# Nanobody edits at the interface with ribosomal protein L9

## Sequences and site

The target, 50S ribosomal protein L9 from Mycoplasmatota (possibly a single domain of it): MKKLKSEIDGKKVTLGIQIGQDGKLFGAVTTKQIVEAFEQVHHILIDKKKVELSSDINSVGIYTATVQLHKDIKAQFEVHIIEK

The starting binder, a 119-residue nanobody: QVQLAETGGGLVQPGGARTLSCAASESVSSLVGVGWYRQAPGKPRELVAEIFSKGLIFYGDSLKGRFTISRDNAANTVNLQMNNLAPEDTALYYCNALKWVNGIAMDYWGQGTQVTVSS

The predicted pose of the binder on its target:
């Protein structure tokens, strides 16, 4: 678990999201989308049910995802949201 | 696929300034984004700054106004101006590029350039 934490900590994933006419995100950004992108980029499987975001994603920006790996072990990675 | 070369590292005095430059094998204006990350010993890699083709710029939280990223299309480089450097800025600085591959923003990394801020 501590080795897996070190493999996740400090990593990032970037998602391109469509922006509506009013400049807001079209649709929700889900933990499923985030963990799937993380797997494609880093080849690390993360259980989406163990992921918690720093806030709801409703605009471009940088967000923090926290992964509960074990009762006392958490890892963090960045989620960068940009316009597609 | 995307090759990145960092230059500009070295030893610098506290309070000093330094510019890092990242040259890319593809046009820096056509990549999704190009940016700088850094890693100090025993710490995870962290974002310093990133500039995207559509104009969005991200800065790391800990840098607050001391660093500026810019894209030089004529030189085909992305540059990081670092001001008021302190020992805590000592790290290996990596260039990062993003390119769309099958709808995924894939990361490419350079080898890094060391910046050392001595007392």
């Amino acid at each position: 678990m501590k080795k897996l934490k070190s493999e996740i900590d400090g990593k990032k994933v970037t998602l391109g999201i469509q922006i509506g006419q009013d400049g807001k995100l079209f649709g929700a950004v889900t933990t499923k989308q985030i963990v799937e992108a993380f797997e494609q980029v880093h080849h690390i499987l993360i259980d989406k049910k163990k992921v918690e975001l720093s806030s709801d994603i409703n605009s471009v920006g940088i967000y923090t995802a926290t992964v509960q790996l074990h009762k006392d072990i958490k890892a963090q990675f960045e989620v960068h949201i940009i316009e597609k | 696929q995307v090759q990145l070369a960092e230059t500009g590292g070295g030893l610098v005095q506290p309070g000093g300034a330094r510019t890092l430059s990242c040259a890319a094998s593809e046009s820096v204006s056509s990549l999704v984004g190009v940016g700088w990350y850094r890693q100090a010993p025993g710490k995870p890699r962290e974002l310093v700054a990133e500039i995207f083709s559509k104009g969005l710029i991200f800065y790391g939280d800990s840098l607050k106004g001391r660093f500026t990223i810019s894209r030089d299309n004529a030189a085909n480089t992305v540059n990081l101006q670092m001001n008021n450097l302190a020992p805590e800025d000592t790290a290996l600085y990596y260039c990062n590029a993003l390119k769309w591959v099958n709808g995924i923003a894939m990361d490419y990394w350079g080898q890094g350039t060391q910046v050392t801020v001595s007392s």

Numbering runs sequentially along each chain and follows no antibody scheme. All structures and binding effects described here are computed, and none is measured.

The site is mostly β-strand. At the start, binder Y37, E50, N96 and D107 surround target K12. CDR2 covers target V60, G61, I62 and I82, while CDR3 runs across target T14 and G16 and reaches Q40 and V41 on a helix. Every edit is made in the binder, on the running best.

## CDR3 and CDR2 along the target strands

Trial 1 combines N96D and W100T, and our model suggests that they leave recognition of the target about the same. D96 turns a hydrogen bond to target K12 into a salt bridge. T100 loses the tryptophan's packing on target G16 and K84, although binder K54 now packs on the latter. Gain and loss may cancel, or both may be minor. The starting design is retained.

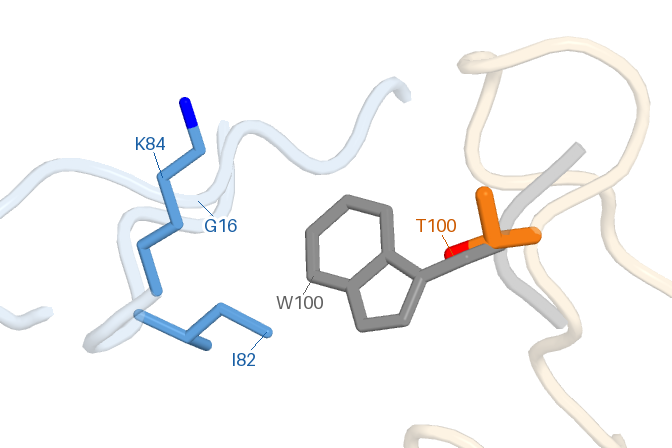
W100T near target G16, I82 and K84, with the old side chain gray, the new one orange and target residues blue. Only one of the repeated predictions is pictured each time, with dashes for its possible hydrogen bonds; only those that persist from model to model count as bonds in the text.

In trial 2, upon F52W and L98K, the complex is predicted to form far less readily. F52 in CDR2 packs on target I82 and L98 in CDR3 on target T14, but the variant has no reliable placement. Tryptophan may be too bulky, or lysine may bring unwelcome charge near target K12. Both edits are dropped.

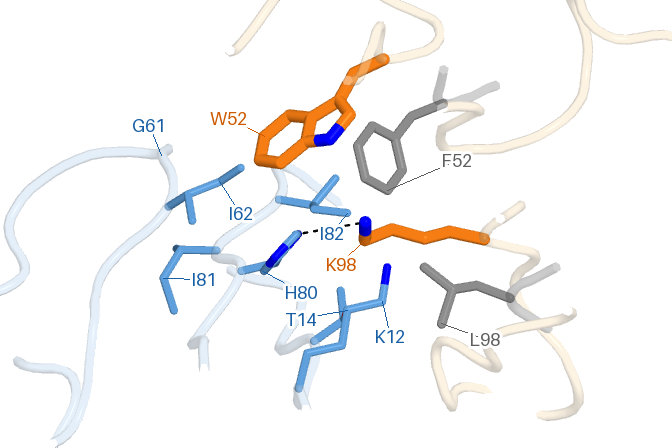
F52W and L98K with target K12, T14, I62, H80 and I82.

Trial 3 makes A105T and D107Y, and this variant probably binds much less strongly. It finds no convincing binding mode. The edits enlarge a small side chain lying on target T14 and replace a salt bridge to target K12 with an aromatic ring. Crowding at either CDR3 position is plausible, and neither edit is kept.

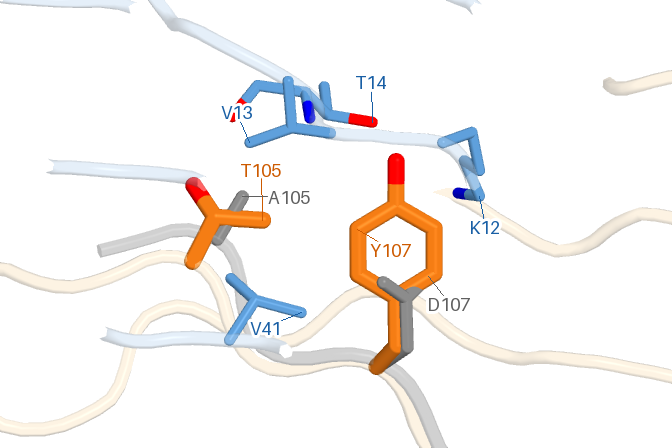
D107Y and A105T overlaid on the earlier design's pose, with target K12, V13, T14 and V41.

## Target K12 and the surrounding surface

Trial 4 introduces F52Y and D107Q, and the modeled complex suggests that they tighten binding. Y52 preserves the packing on target I82. Q107 gives up the salt bridge, but hydrogen-bonds to the backbone of target K12 and packs on target K12 and V41. Binder Y37 gains a hydrogen bond to that lysine, while binder W100 leaves target K84. Glutamine's longer, neutral side chain may suit this partly nonpolar spot, though the credit cannot be divided between the edits. This becomes the running best.

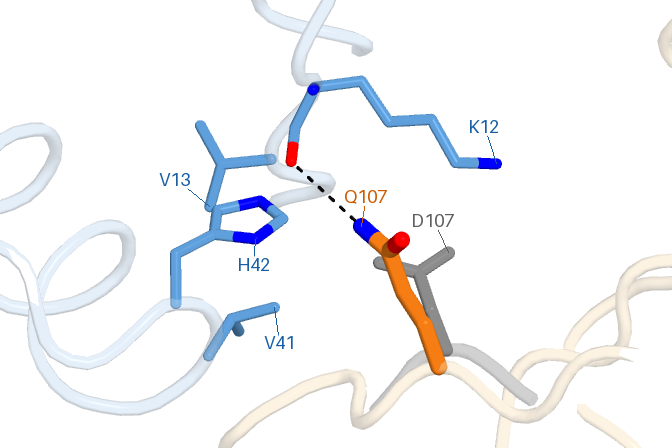
D107Q with target K12, V13, V41 and H42.

Trial 5 tests E50M alone, and with it in place the target is predicted to be engaged better. E50 in CDR2 forms a salt bridge with target K12 and a hydrogen bond to target H80, whereas methionine only grazes them. The gains appear in the binder framework: Y37 hydrogen-bonds to target E78, P44 packs on target D9, and L47 packs on target H80. Binder F58 loses contact with target I82. Removing a charge that is costly to bury may let the framework settle closer. M50 is carried forward.

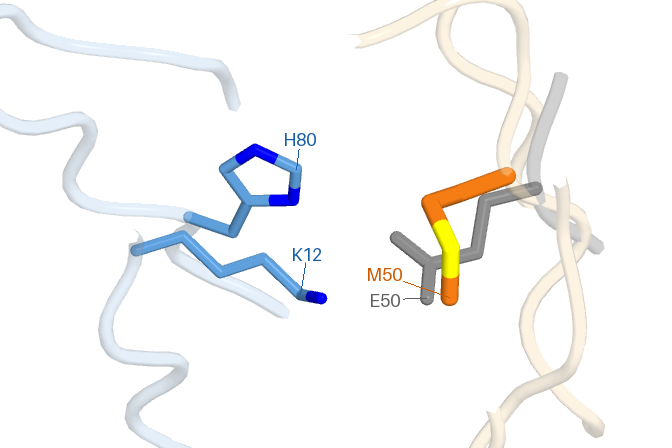
E50M with target K12 and H80.

In trial 6, following L56Y and L98R, predicted binding is greatly reduced. L56 in CDR2 rests on target V60 and I82, and L98 on target K12 and T14, but the variant cannot be positioned with confidence. As in trial 2, a positive residue at 98 could repel the target lysine, although the larger ring at 56 is an equally possible cause. The pair is discarded.

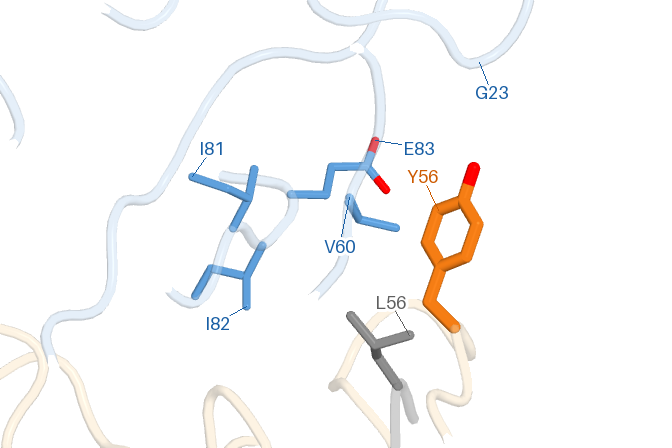
L56Y with target V60, I81, I82 and E83.

Trial 7 applies N96G and L98G, which our model suggests severely hinder recognition. The hydrogen bond from 96 to target K12 disappears, as does the packing of 98 on target K12 and T14. The framework also loses the Y37 bond to target K12 and the P44 and L47 contacts. Two glycines probably leave a cavity and loosen the base of CDR3. Neither is adopted.

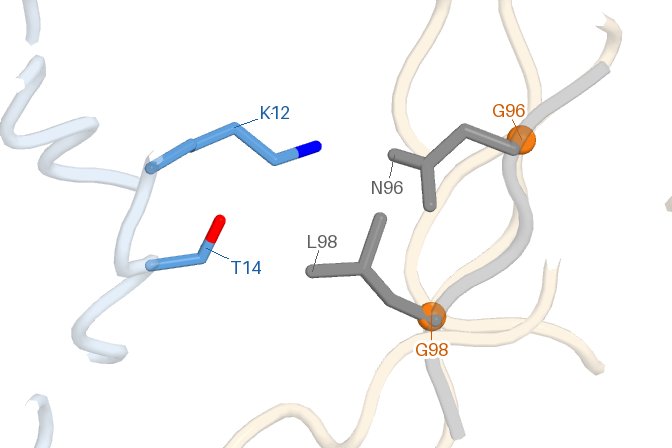
L98G and N96G with target K12 and T14.

In trial 8, upon Q107M, the complex is expected to form less readily. Methionine packs on target V41 and H42 but cannot donate a hydrogen bond to the backbone of target K12. Binder Y37 loses both hydrogen bonds and binder P44 leaves target D9. New packing by binder W100 and M106, on target K84 and Q40 respectively, does not appear to compensate. This single edit points to the value of the amide, and Q107 stays.

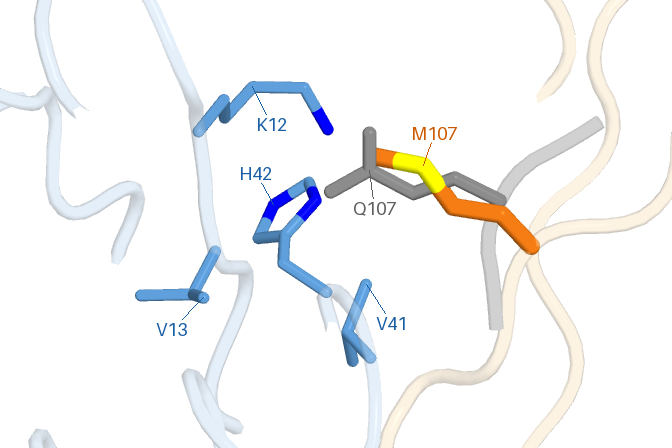
Q107M with target K12, V13, V41 and H42.

Trial 9 pairs M50E with K99D, and the variant probably binds far less strongly. E50 recovers its bonds to target K12 and H80, and binder F58 returns to target I82. However, binder Y37 loses target E78, and binder Y52 loses the hydrogen bond and packing it has by now on target T14. The direction agrees with trial 5. Position 99 in CDR3 makes no lasting contact as either residue, but its charge reversal may add to the penalty. The running best is unchanged.

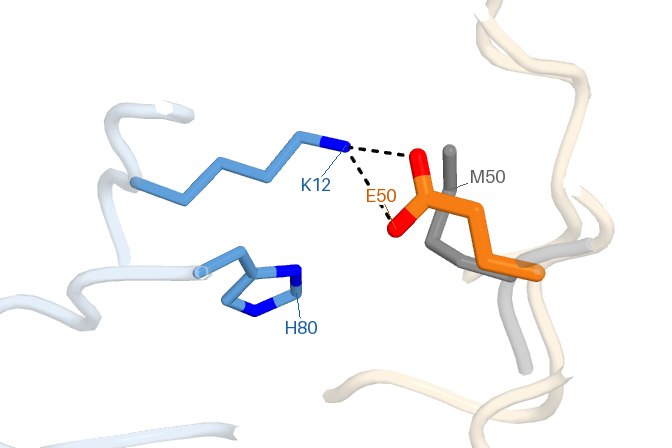
M50E with target K12 and H80.

Trial 10 brings in L98V and W100Y, and the modeled complex suggests tighter binding than for the running best. Both side chains shrink and touch the target only lightly, V98 at K12 and T14, and Y100 at G16 and I82. Binder F58 regains its packing on target I82. A slimmer CDR3 might let CDR2 seat better, but the contacts explain little of the gain. Both edits are carried forward.

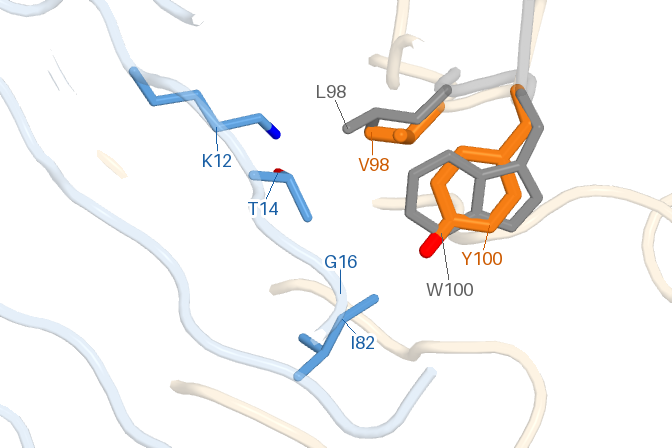
L98V and W100Y with target K12, T14, G16 and I82.

## The CDR2 face and the base of CDR3

Trial 11 makes F58V and Y59F in CDR2, and with these in place the target is predicted to be engaged about as well as before. F58 spans target G61, I62, H80 and I82, whereas valine reaches only I62. Position 59 brushes target I62 either way. Binder Y52 also loses target T14, and binder L56 loses target I82. The contacts do not explain why these losses cost so little. The running best stands.

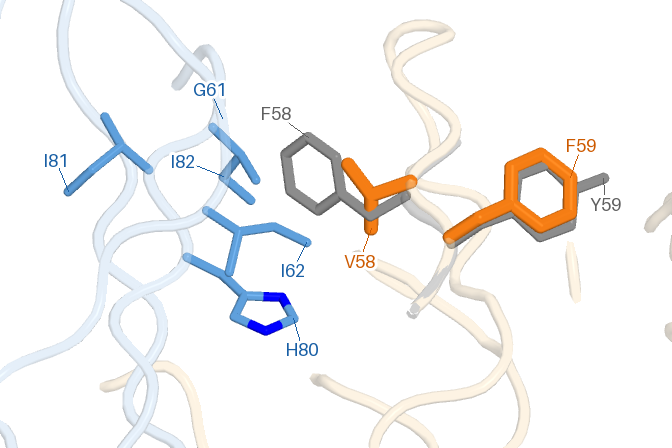
F58V and Y59F with target G61, I62, H80, I81 and I82.

In trial 12, following V32Y and F58W, computed binding drops sharply and no dependable arrangement emerges. V32 in CDR1 lies at the edge of target I82, on which F58 also packs. Enlarging both may overfill the space around that residue, though either edit could be responsible alone. Both are set aside.

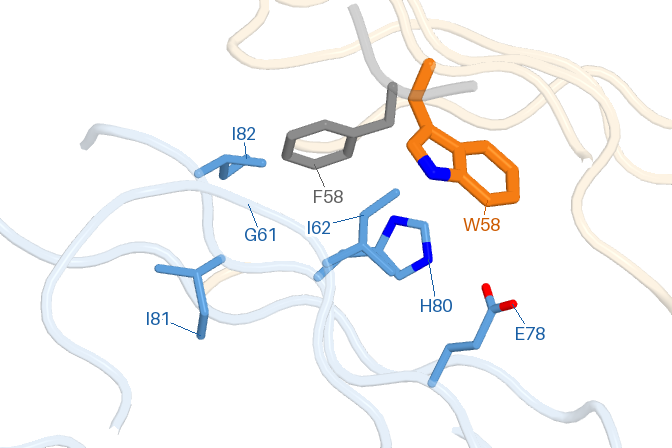
F58W with target G61, I62, E78, H80, I81 and I82.

Trial 13 combines F58T and N96I, and our model suggests that they greatly hinder recognition, leaving the binding geometry uncertain. Threonine puts a hydroxyl on a largely nonpolar patch, and isoleucine cannot hydrogen-bond to target K12. Since the similarly sized valine is tolerated at 58 in trial 11, polarity there or the change at 96 is a likelier cause than lost bulk. Neither edit is retained.

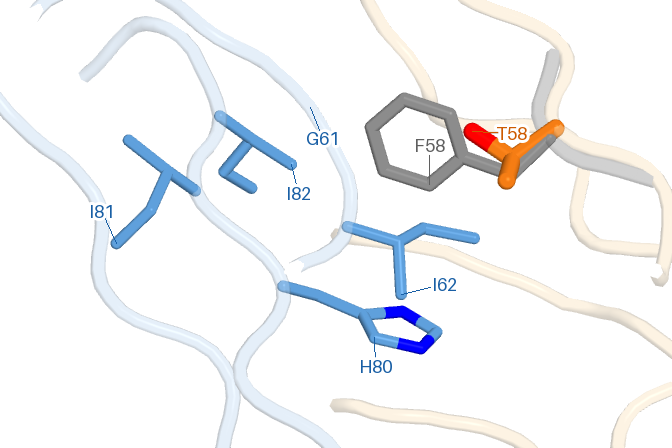
F58T overlaid on the earlier design's pose, with target G61, I62, H80, I81 and I82.

In trial 14, upon N96G alone, the complex is predicted to form much less readily and has no well-defined structure. Glycine removes the group that hydrogen-bonds to target K12 and adds flexibility. Together with the tolerance of aspartate in trial 1, this suggests that 96 needs a short hydrogen-bond acceptor. N96 stays.

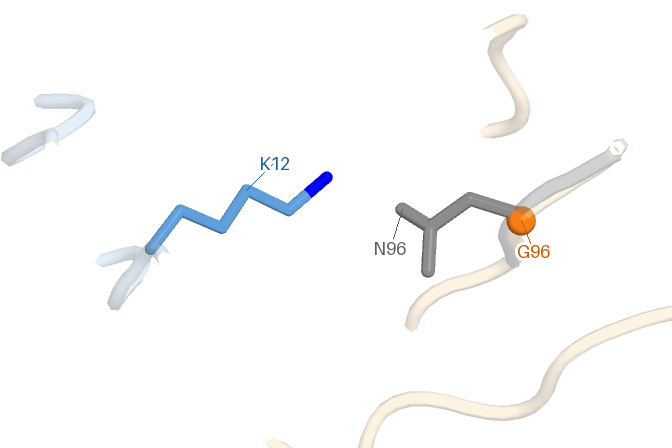
N96G overlaid on the earlier design's pose, with target K12.

Trial 15 introduces K54G and L56I, and the variant probably binds about as strongly as the running best. G54 forfeits packing and a salt bridge with target E83, plus a hydrogen bond to the backbone of target K84. I56 holds target V60 but not I82. The polar contacts at the end of the target chain may be too exposed to water to contribute much. The edits are not taken up.

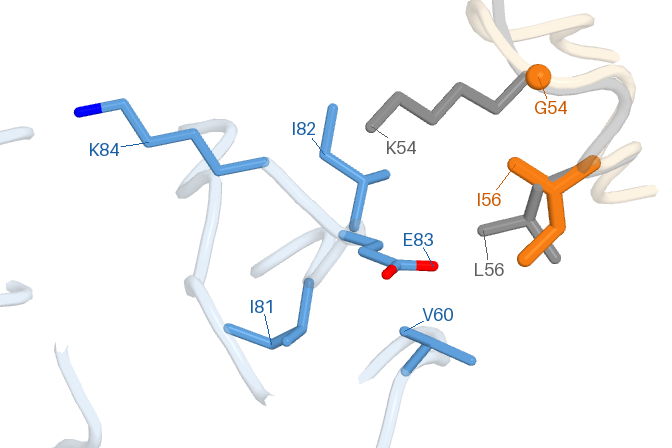
L56I and K54G with target V60, I81, I82, E83 and K84.

Trial 16 applies Y52S and L56N, and the modeled complex suggests that they loosen binding greatly. Y52 hydrogen-bonds to target T14 and H80 and packs on both and on I82, while L56 covers target V60 and I82. In the variant the binder sits differently, with S52 and N56 each bonding to and packing on target E83. Small polar side chains apparently cannot hold the nonpolar patch, and the pair is rejected.

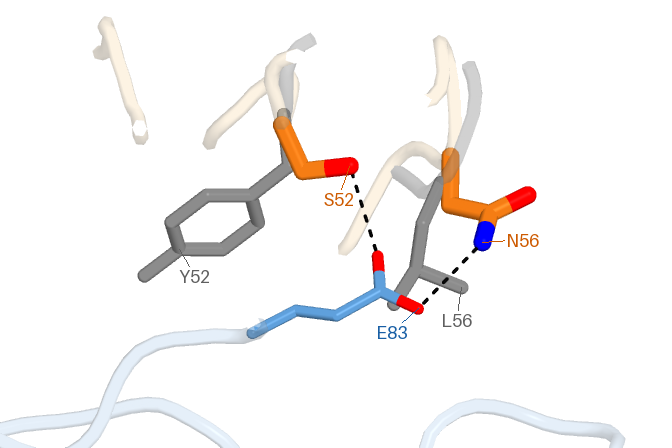
Y52S and L56N with target E83, the old binder overlaid on the new pose.

## The whole complex

The best design overall comes from trial 10 and carries E50M, F52Y, L98V, W100Y and D107Q. Its interface is modeled with confidence, and it is predicted to bind far better than the starting nanobody.

Its sequence: QVQLAETGGGLVQPGGARTLSCAASESVSSLVGVGWYRQAPGKPRELVAMIYSKGLIFYGDSLKGRFTISRDNAANTVNLQMNNLAPEDTALYYCNAVKYVNGIAMQYWGQGTQVTVSS

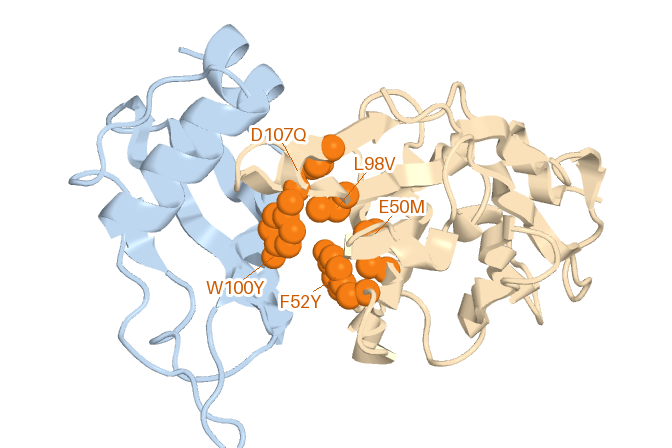
The final complex, with the target pale blue, the binder pale orange and side chains that differ from the start as orange spheres.

## What the target wants

Around target K12, the predictions favor hydrogen bonding over accumulating salt bridges. Binder Y37 and a short acceptor at 96 engage the side chain, and glutamine at 107 engages the backbone. Methionine is preferred to glutamate at 50, apparently letting the framework reach target D9, E78 and H80.

On the strands, they favor tyrosine at binder 52, spanning target T14, H80 and I82, with an aliphatic residue at 56 and a nonpolar one at 58. A modest nonpolar residue at 98 works together with Y100, while binder I104, A105 and M106 supply packing on target Q40, T14 and V41. The lysine at binder 54 seems dispensable.

The clearest changes to avoid are glycine at 96 and methionine at 107, each tested alone, and a return to glutamate at 50. From paired edits only, the predictions also disfavor positive charge or glycine at 98, tryptophan at 52 or 58, tyrosine at 32, 56 or 107, and small polar residues at 52, 56 or 58.